# Reshaping a minibinder for an EfeO-type cupredoxin-like protein

Our target is an EfeO-type cupredoxin-like domain-containing protein from Alphaproteobacteria.

Target sequence: MEDRPVKTLASMLALTATLVTAQGAMAQAAEPTVVMSSMSYGKIPSGLKVGDTVTWINRDSVPHTVTARDHSFDLRVAPGQTVKMPLRKAGVFPFFCTYHTMMRGTLTVAPQ

Starting minibinder: QSVEDMSEEQLEEHRQFILKVLKTKDYAAFGKRTAKMKPEERRFVIEWFELLRLDMLGKQAAAKAGGKAAQ

Backbone model:
Amino acid sequence: MEDRPVKTLASMLALTATLVTAQGAMAQAAEPTVVMSSMSYGKIPSGLKVGDTVTWINRDSVPHTVTARDHSFDLRVAPGQTVKMPLRKAGVFPFFCTYHTMMRGTLTVAPQ
Amino acid sequence: QSVEDMSEEQLEEHRQFILKVLKTKDYAAFGKRTAKMKPEERRFVIEWFELLRLDMLGKQAAAKAGGKAAQ
């Protein structure tokens, strides 16, 4: 007479409870990402605020920079490189590439 | 400079035109449009064309090398 199978079912129930909580957290938001391609920054994400982190990806075969005109940030992104930039200051930041004068953009950052 | 005063919309318009020329190889249309530009703007757009052309060739070379490695 085998009276241990009930404990195995209880262990399986505990496993299902943990999956429900992970699902809610993952629906929160996408990370703001800028893909540099064809000598362009492309579409700059809106709704940025202090505390966000912008991910810069260079899909071109040459390096680019992300250089604020007020010099508050200056990133060098090699071909194929990904660089993450935390946003620490609210404001409107025109920026450009120091190598390619046709590449310009504006980063608008709200307070936290 | 007048190039520094171009709006983001004007820059994007130039970029899209250049990409279309590179795709269709309609160099006569490129010649016609650039001939109407002031010398400073024409030089800027021609330089941009060459940069985009070289970048396209560089991406094609990288994709060919990656494709051969996958085969």
């Amino acid at each position: 007479m085998e009276d241990r199978p009930v404990k195995t079912l209880a262990s399986m129930l505990a496993l299902t409870a943990t999956l429900v909580t992970a699902q809610g957290a993952m629906a929160q938001a996408a990370e703001p990402t800028v893909v540099m391609s064809s000598m362009s920054y492309g579409k700059i994400p809106s709704g940025l605020k202090v505390g966000d982190t912008v991910t810069w990806i260079n899909r071109d075969s040459v390096p680019h920079t992300v250089t604020a005109r007020d010099h508050s940030f200056d990133l060098r992104v090699a071909p194929g490189q990904t660089v993450k930039m935390p946003l620490r200051k609210a404001g409107v930041f025109p920026f450009f590439c120091t190598y390619h004068t046709m590449m310009r953009g504006t980063l608008t950052v709200a307070p936290q | 400079q007048s190039v520094e005063d171009m709006s983001e919309e004007q820059l994007e318009e130039h970029r899209q035109f250049i990409l279309k020329v590179l795709k269709t190889k309609d160099y006569a249309a490129f010649g016609k449009r650039t001939a109407k530009m002031k010398p400073e703007e024409r030089r800027f757009v021609i330089e941009w064309f060459e940069l985009l052309r070289l970048d396209m060739l560089g991406k094609q070379a990288a994709a060919k090398a990656g494709g051969k490695a996958a085969q």

Every structure and binding effect here is a computed estimate that experiments would have to confirm.

## Helix 3 and the target's methionines

We begin with L51->A, in the binder's third helix, where the leucine only grazes the target's M39, H100 and M102. The variant is a better predicted binder and becomes our working design. The alanine packs against M39, so a small side chain may let the helix settle more comfortably here. The gain comes even though the binder's M6 loses a backbone hydrogen bond to the target's R104, and its L19 loses contact with the target's S38.

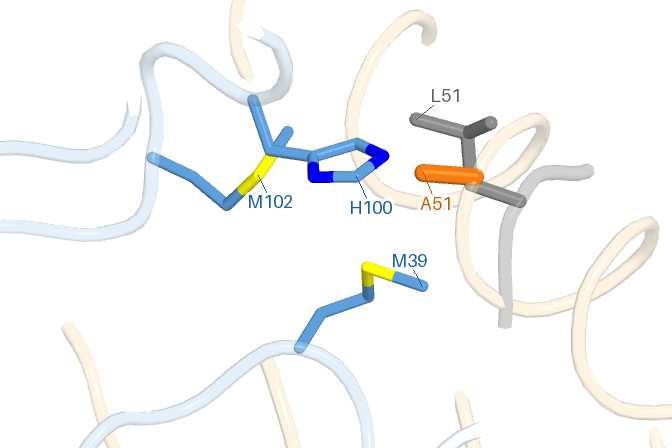
L51->A near target M39, H100 and M102, with the old side chain in gray, the new one in orange and target residues in blue. Throughout, dashed lines are the polar contacts of just the one model drawn; only those that persist from model to model count as bonds in the text.

Round two moves one turn along the helix, to W48->L. The tryptophan rests against the target's M39 and M102. This change is predicted to be strongly deleterious, so W48 stays. Leucine keeps M39 but loses M102. Methionine packs well against aromatic rings, and leucine probably cannot replace that broad face.

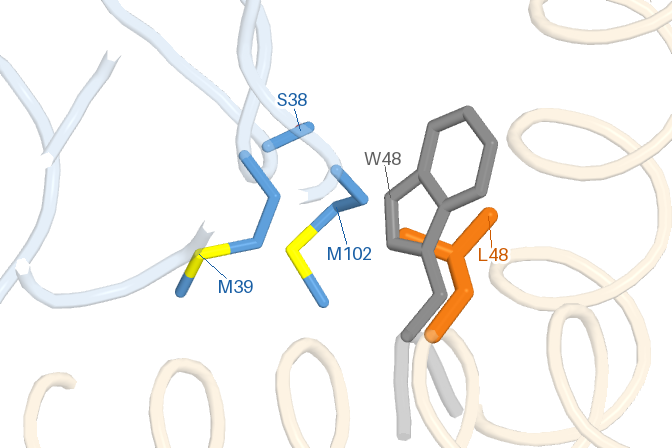
W48->L beside target S38, M39 and M102.

Round three pairs M6->D, in the binder's opening loop, with E47->Y in helix 3. M6 brushes the target's R104, and E47 hydrogen-bonds to the target's T101. We get a poorer predicted binder and keep neither change. D6 finds no steady partner, while Y47 bonds to the backbone of the target's Y99 instead. That may be a poor trade, but we cannot separate the two changes.

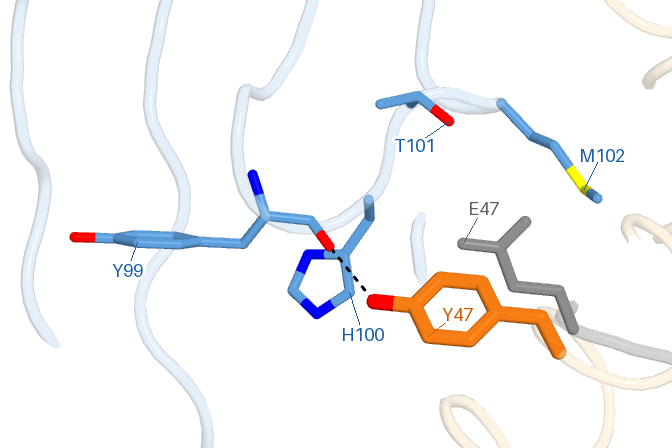
E47->Y with target Y99, H100, T101 and M102.

In round four we try W48->F, again replacing the tryptophan that lies against M39 and M102. The result is a much better predicted binder, and F48 joins A51 in the working design. Phenylalanine packs on M102. The contacts alone do not explain so large a gain, but with leucine in mind, we can infer that the site suits an aromatic ring, and that a compact one fits more easily.

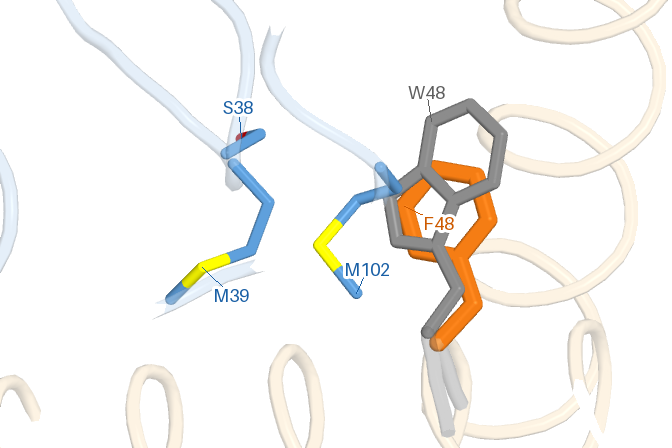
W48->F beside target S38, M39 and M102.

Round five combines E8->I, in helix 1, with F48->R. The glutamate has only glancing contact with the target's R104, while the phenylalanine sits on M102. The pair is predicted to be highly deleterious and is dropped. The binder no longer has a reliable modelled position on the target. Putting a charge against a nonpolar methionine is a plausible cause, although E8->I may contribute.

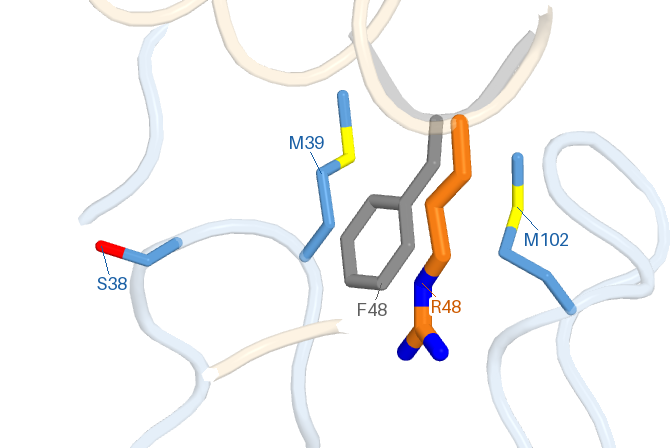
F48->R near target S38, M39 and M102.

## Helix 1, the S38 loop and R104

Now to R15->G, in round six. This binder arginine packs against the target's S38 and S40 and hydrogen-bonds to the backbone of S38. The glycine variant is a far poorer predicted binder, so we keep R15. Again, no dependable arrangement of the complex emerges. Glycine removes the whole side chain that reaches this loop, and it may also loosen the helix.

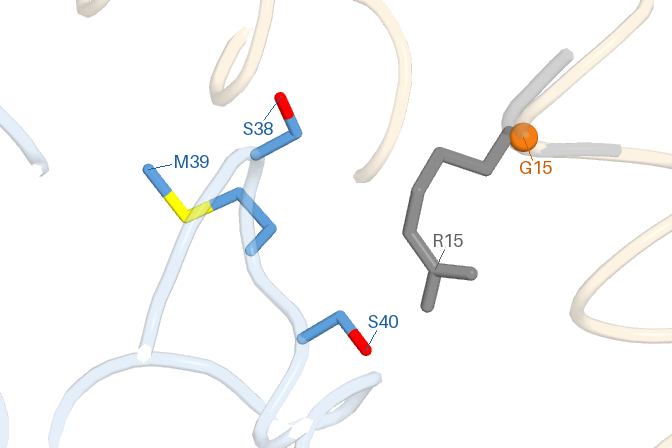
R15->G near target S38, M39 and S40, with the variant laid onto the earlier design's pose.

Round seven makes two changes in helix 1, L11->I and H14->Y. L11 lightly touches the target's M102 and R104, and H14 has no lasting target contact. Together they are predicted to be beneficial, and both enter the working design. I11 packs against R104, whose long side chain offers a nonpolar stretch, while Y14 still has no steady partner on the target. The new packing could explain the gain, but neither change is tested alone.

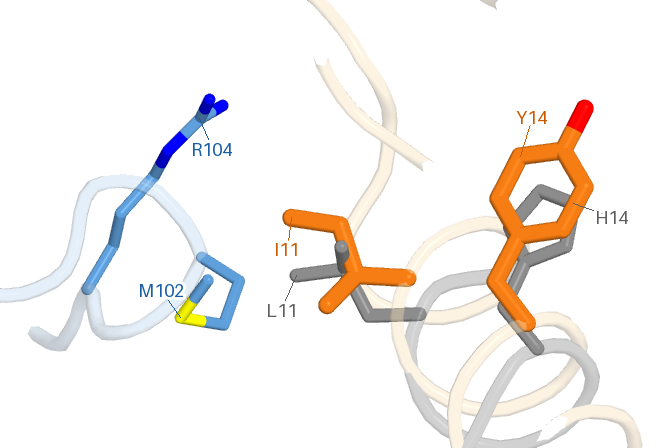
L11->I and H14->Y, with target M102 and R104.

Round eight is R15->K. In the current working design, the arginine hydrogen-bonds to the backbones of both S38 and M39 on the target, and packs on S38 and S40. Lysine gives a poorer predicted binder and is set aside. It keeps the S38 contacts but loses M39 and S40. Positive charge alone seems insufficient: arginine's flat guanidinium group can donate hydrogen bonds across a wider span than lysine's amine.

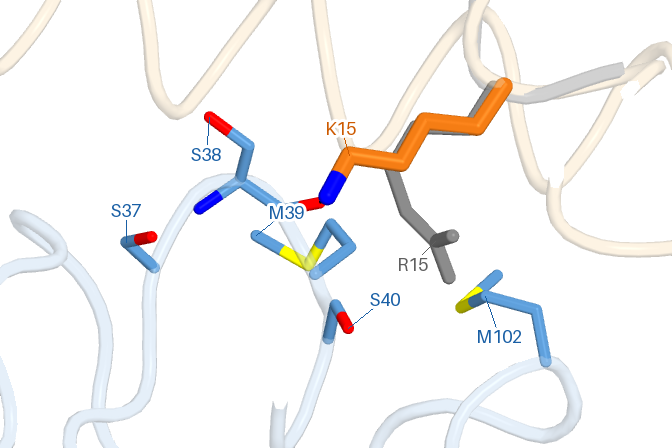
R15->K with target S37, S38, M39, S40 and M102.

In round nine, R15->T replaces those same arginine contacts with a short polar side chain. The change is predicted to be severely deleterious, and R15 remains. The binder's placement becomes uncertain. Threonine can hydrogen-bond, but is probably too short to reach the loop. Across these replacements, long lysine costs least, which suggests that both reach and the arginine head group matter.

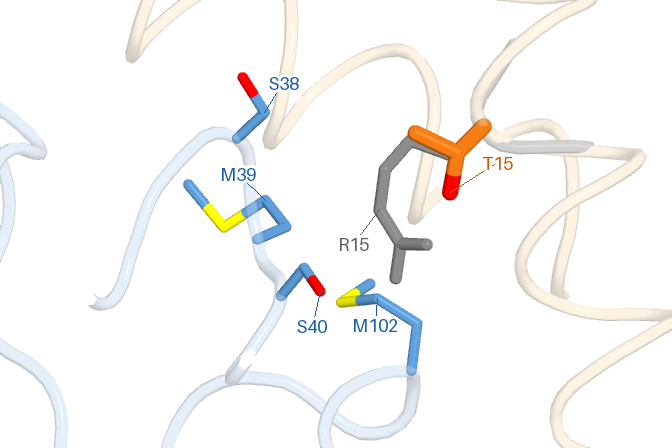
R15->T near target S38, M39, S40 and M102, with the variant laid onto the earlier design's pose.

## Around the rim and beyond

Round ten takes us to helix 2 and A35->S, where the alanine has no steady target contact. This is predicted to be neutral, and the working design stays as it is. Serine makes no lasting contact either, so its hydroxyl apparently adds nothing to the interface.

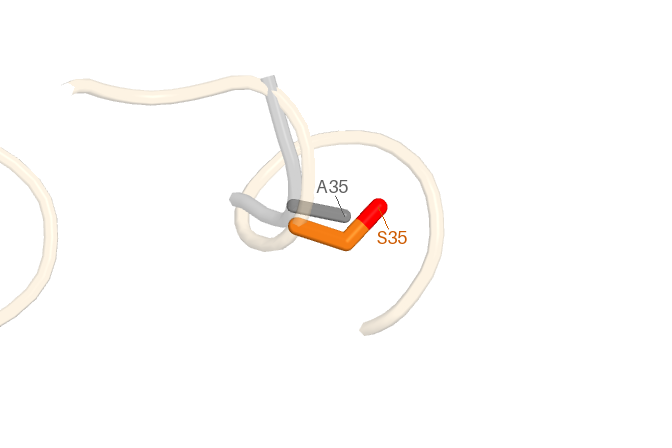
A35->S, with no target residue close enough to draw.

K32->R, in round eleven, alters another helix 2 residue that does not engage the target. Predicted binding is essentially unchanged, and we keep the lysine. The arginine also finds no partner, which probably explains why these two side chains are interchangeable here but not at position 15.

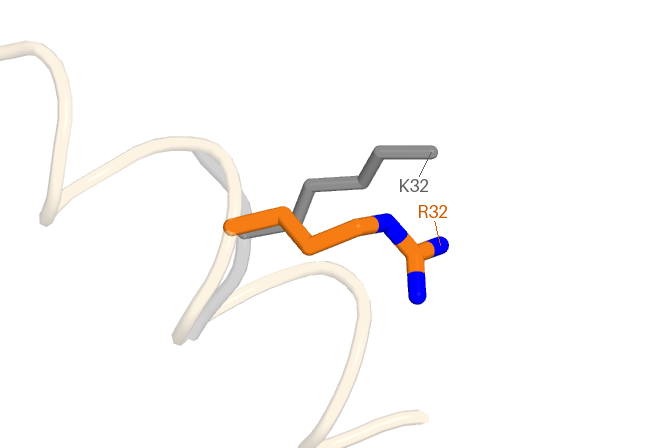
K32->R, with no target residue nearby to show.

Round twelve tries K32->R together with K23->E in helix 1. Neither lysine holds on to the target. The combination is predicted to be neutral and is not carried forward. Both replacements stay out of the interface, so the charge reversal at 23 likely has little to act on.

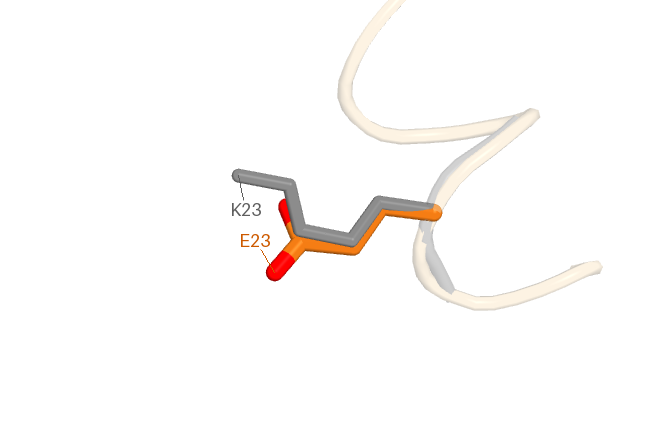
K23->E, with no target residue within drawing range.

For round thirteen we have K68->A, near the end of helix 3, where the lysine lacks a stable target contact. The variant is neither a better nor a poorer predicted binder, and K68 stays. Alanine is equally uninvolved, suggesting that this charge contributes little.

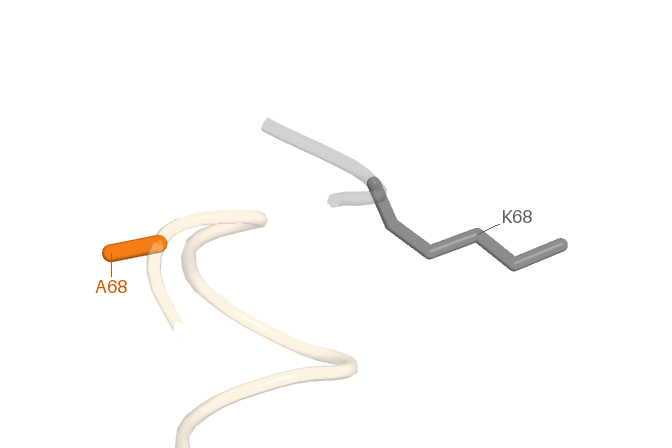
K68->A, with the old binder laid onto the new pose and no target residue close enough to draw.

Round fourteen, S7->T, changes a residue in the opening loop with no regular partner on the target. Here too the prediction is neutral, and serine is retained. Threonine forms no steady contact, so its extra methyl group seems to have nothing to pack against.

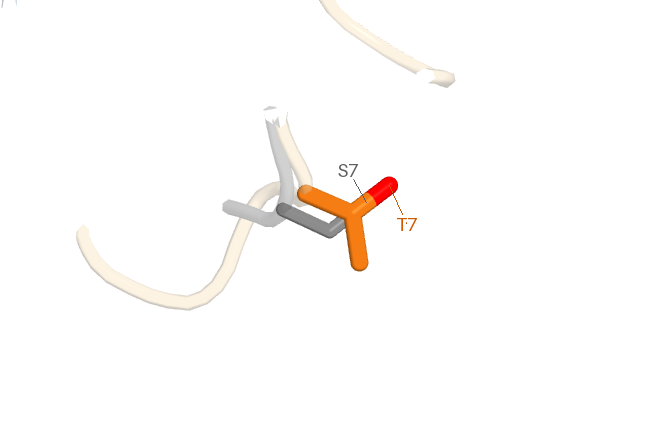
S7->T, with no target residue near enough to appear.

## The opening loop and the middle of helix 3

Round fifteen couples M6->F with F48->L. M6 just skims the target's R104, while F48 now packs against both M39 and M102. This is a much poorer predicted binder, and we discard both changes. L48 keeps M102 but loses M39. Meanwhile, F6 forms a backbone hydrogen bond to R104, the binder's E8 packs and forms a salt bridge with R104, and its E4 forms a salt bridge with the target's R69.

Those additions do not rescue the design. We cannot exclude a cost from M6->F, but the result echoes W48->L, where the loss of the ring was tested alone.

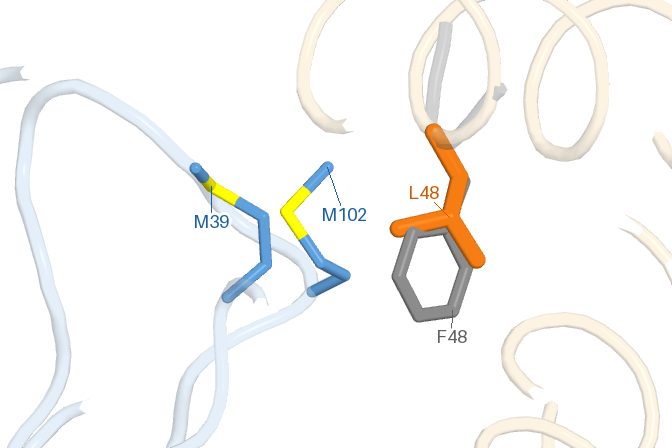
F48->L beside target M39 and M102.

Round sixteen is E50->L, at a helix 3 position with no consistent target contact. The change is predicted to be neutral, so the working design keeps E50. L50 does not engage the target either. The binder's L54 newly packs on the target's V62, but apparently adds too little to matter.

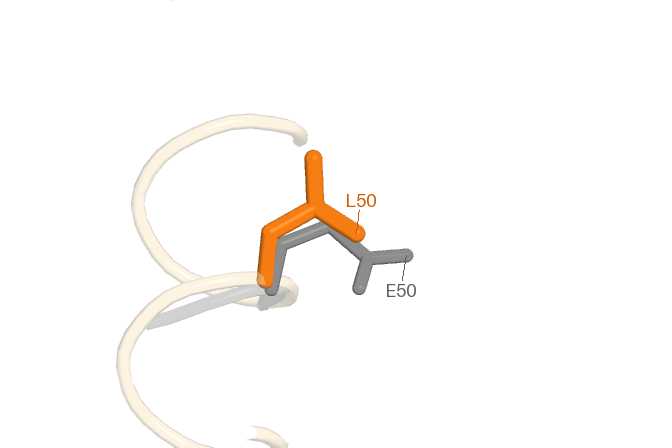
E50->L, with no target residue close enough to show.

## What this target wants from a binder

The best design carries L11->I, H14->Y, W48->F and L51->A. It is a far better predicted binder than the starting design, with a confidently modelled interface.

Final sequence: QSVEDMSEEQIEEYRQFILKVLKTKDYAAFGKRTAKMKPEERRFVIEFFEALRLDMLGKQAAAKAGGKAAQ

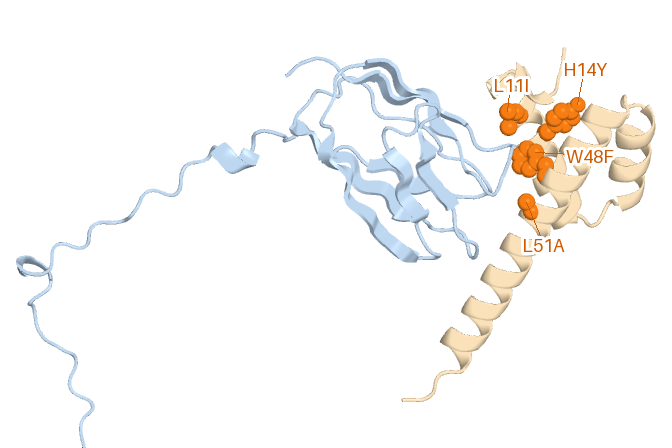
The final complex, with the target in pale blue, the binder in pale orange and the changed side chains as orange spheres.

The predictions favor nonpolar cover for the target's M39 and M102. On the binder, that means a compact aromatic ring at 48, with phenylalanine preferred to tryptophan, and a small alanine at 51. Beside this patch, they favor arginine at 15, reaching the backbone of the target's S38 and M39. I11, which packs on the target's R104, is favored as a pair with Y14.

Other binder residues complete the modelled interface, though their alternatives are untested. F44 packs on the target's T101 and M102, and L52 on S38 and M39. D55 hydrogen-bonds to S61 despite lying near the like-charged D60, which forms a salt bridge with the binder's K59. The backbones of V3 and E4 bond to R104.

The predictions argue against giving up the ring at 48 or shortening R15, even to lysine. They offer little reason to adjust binder positions 7, 23, 32, 35, 50 or 68, and they suggest that extra salt bridges at the edge may not make up for weaker packing on the methionines.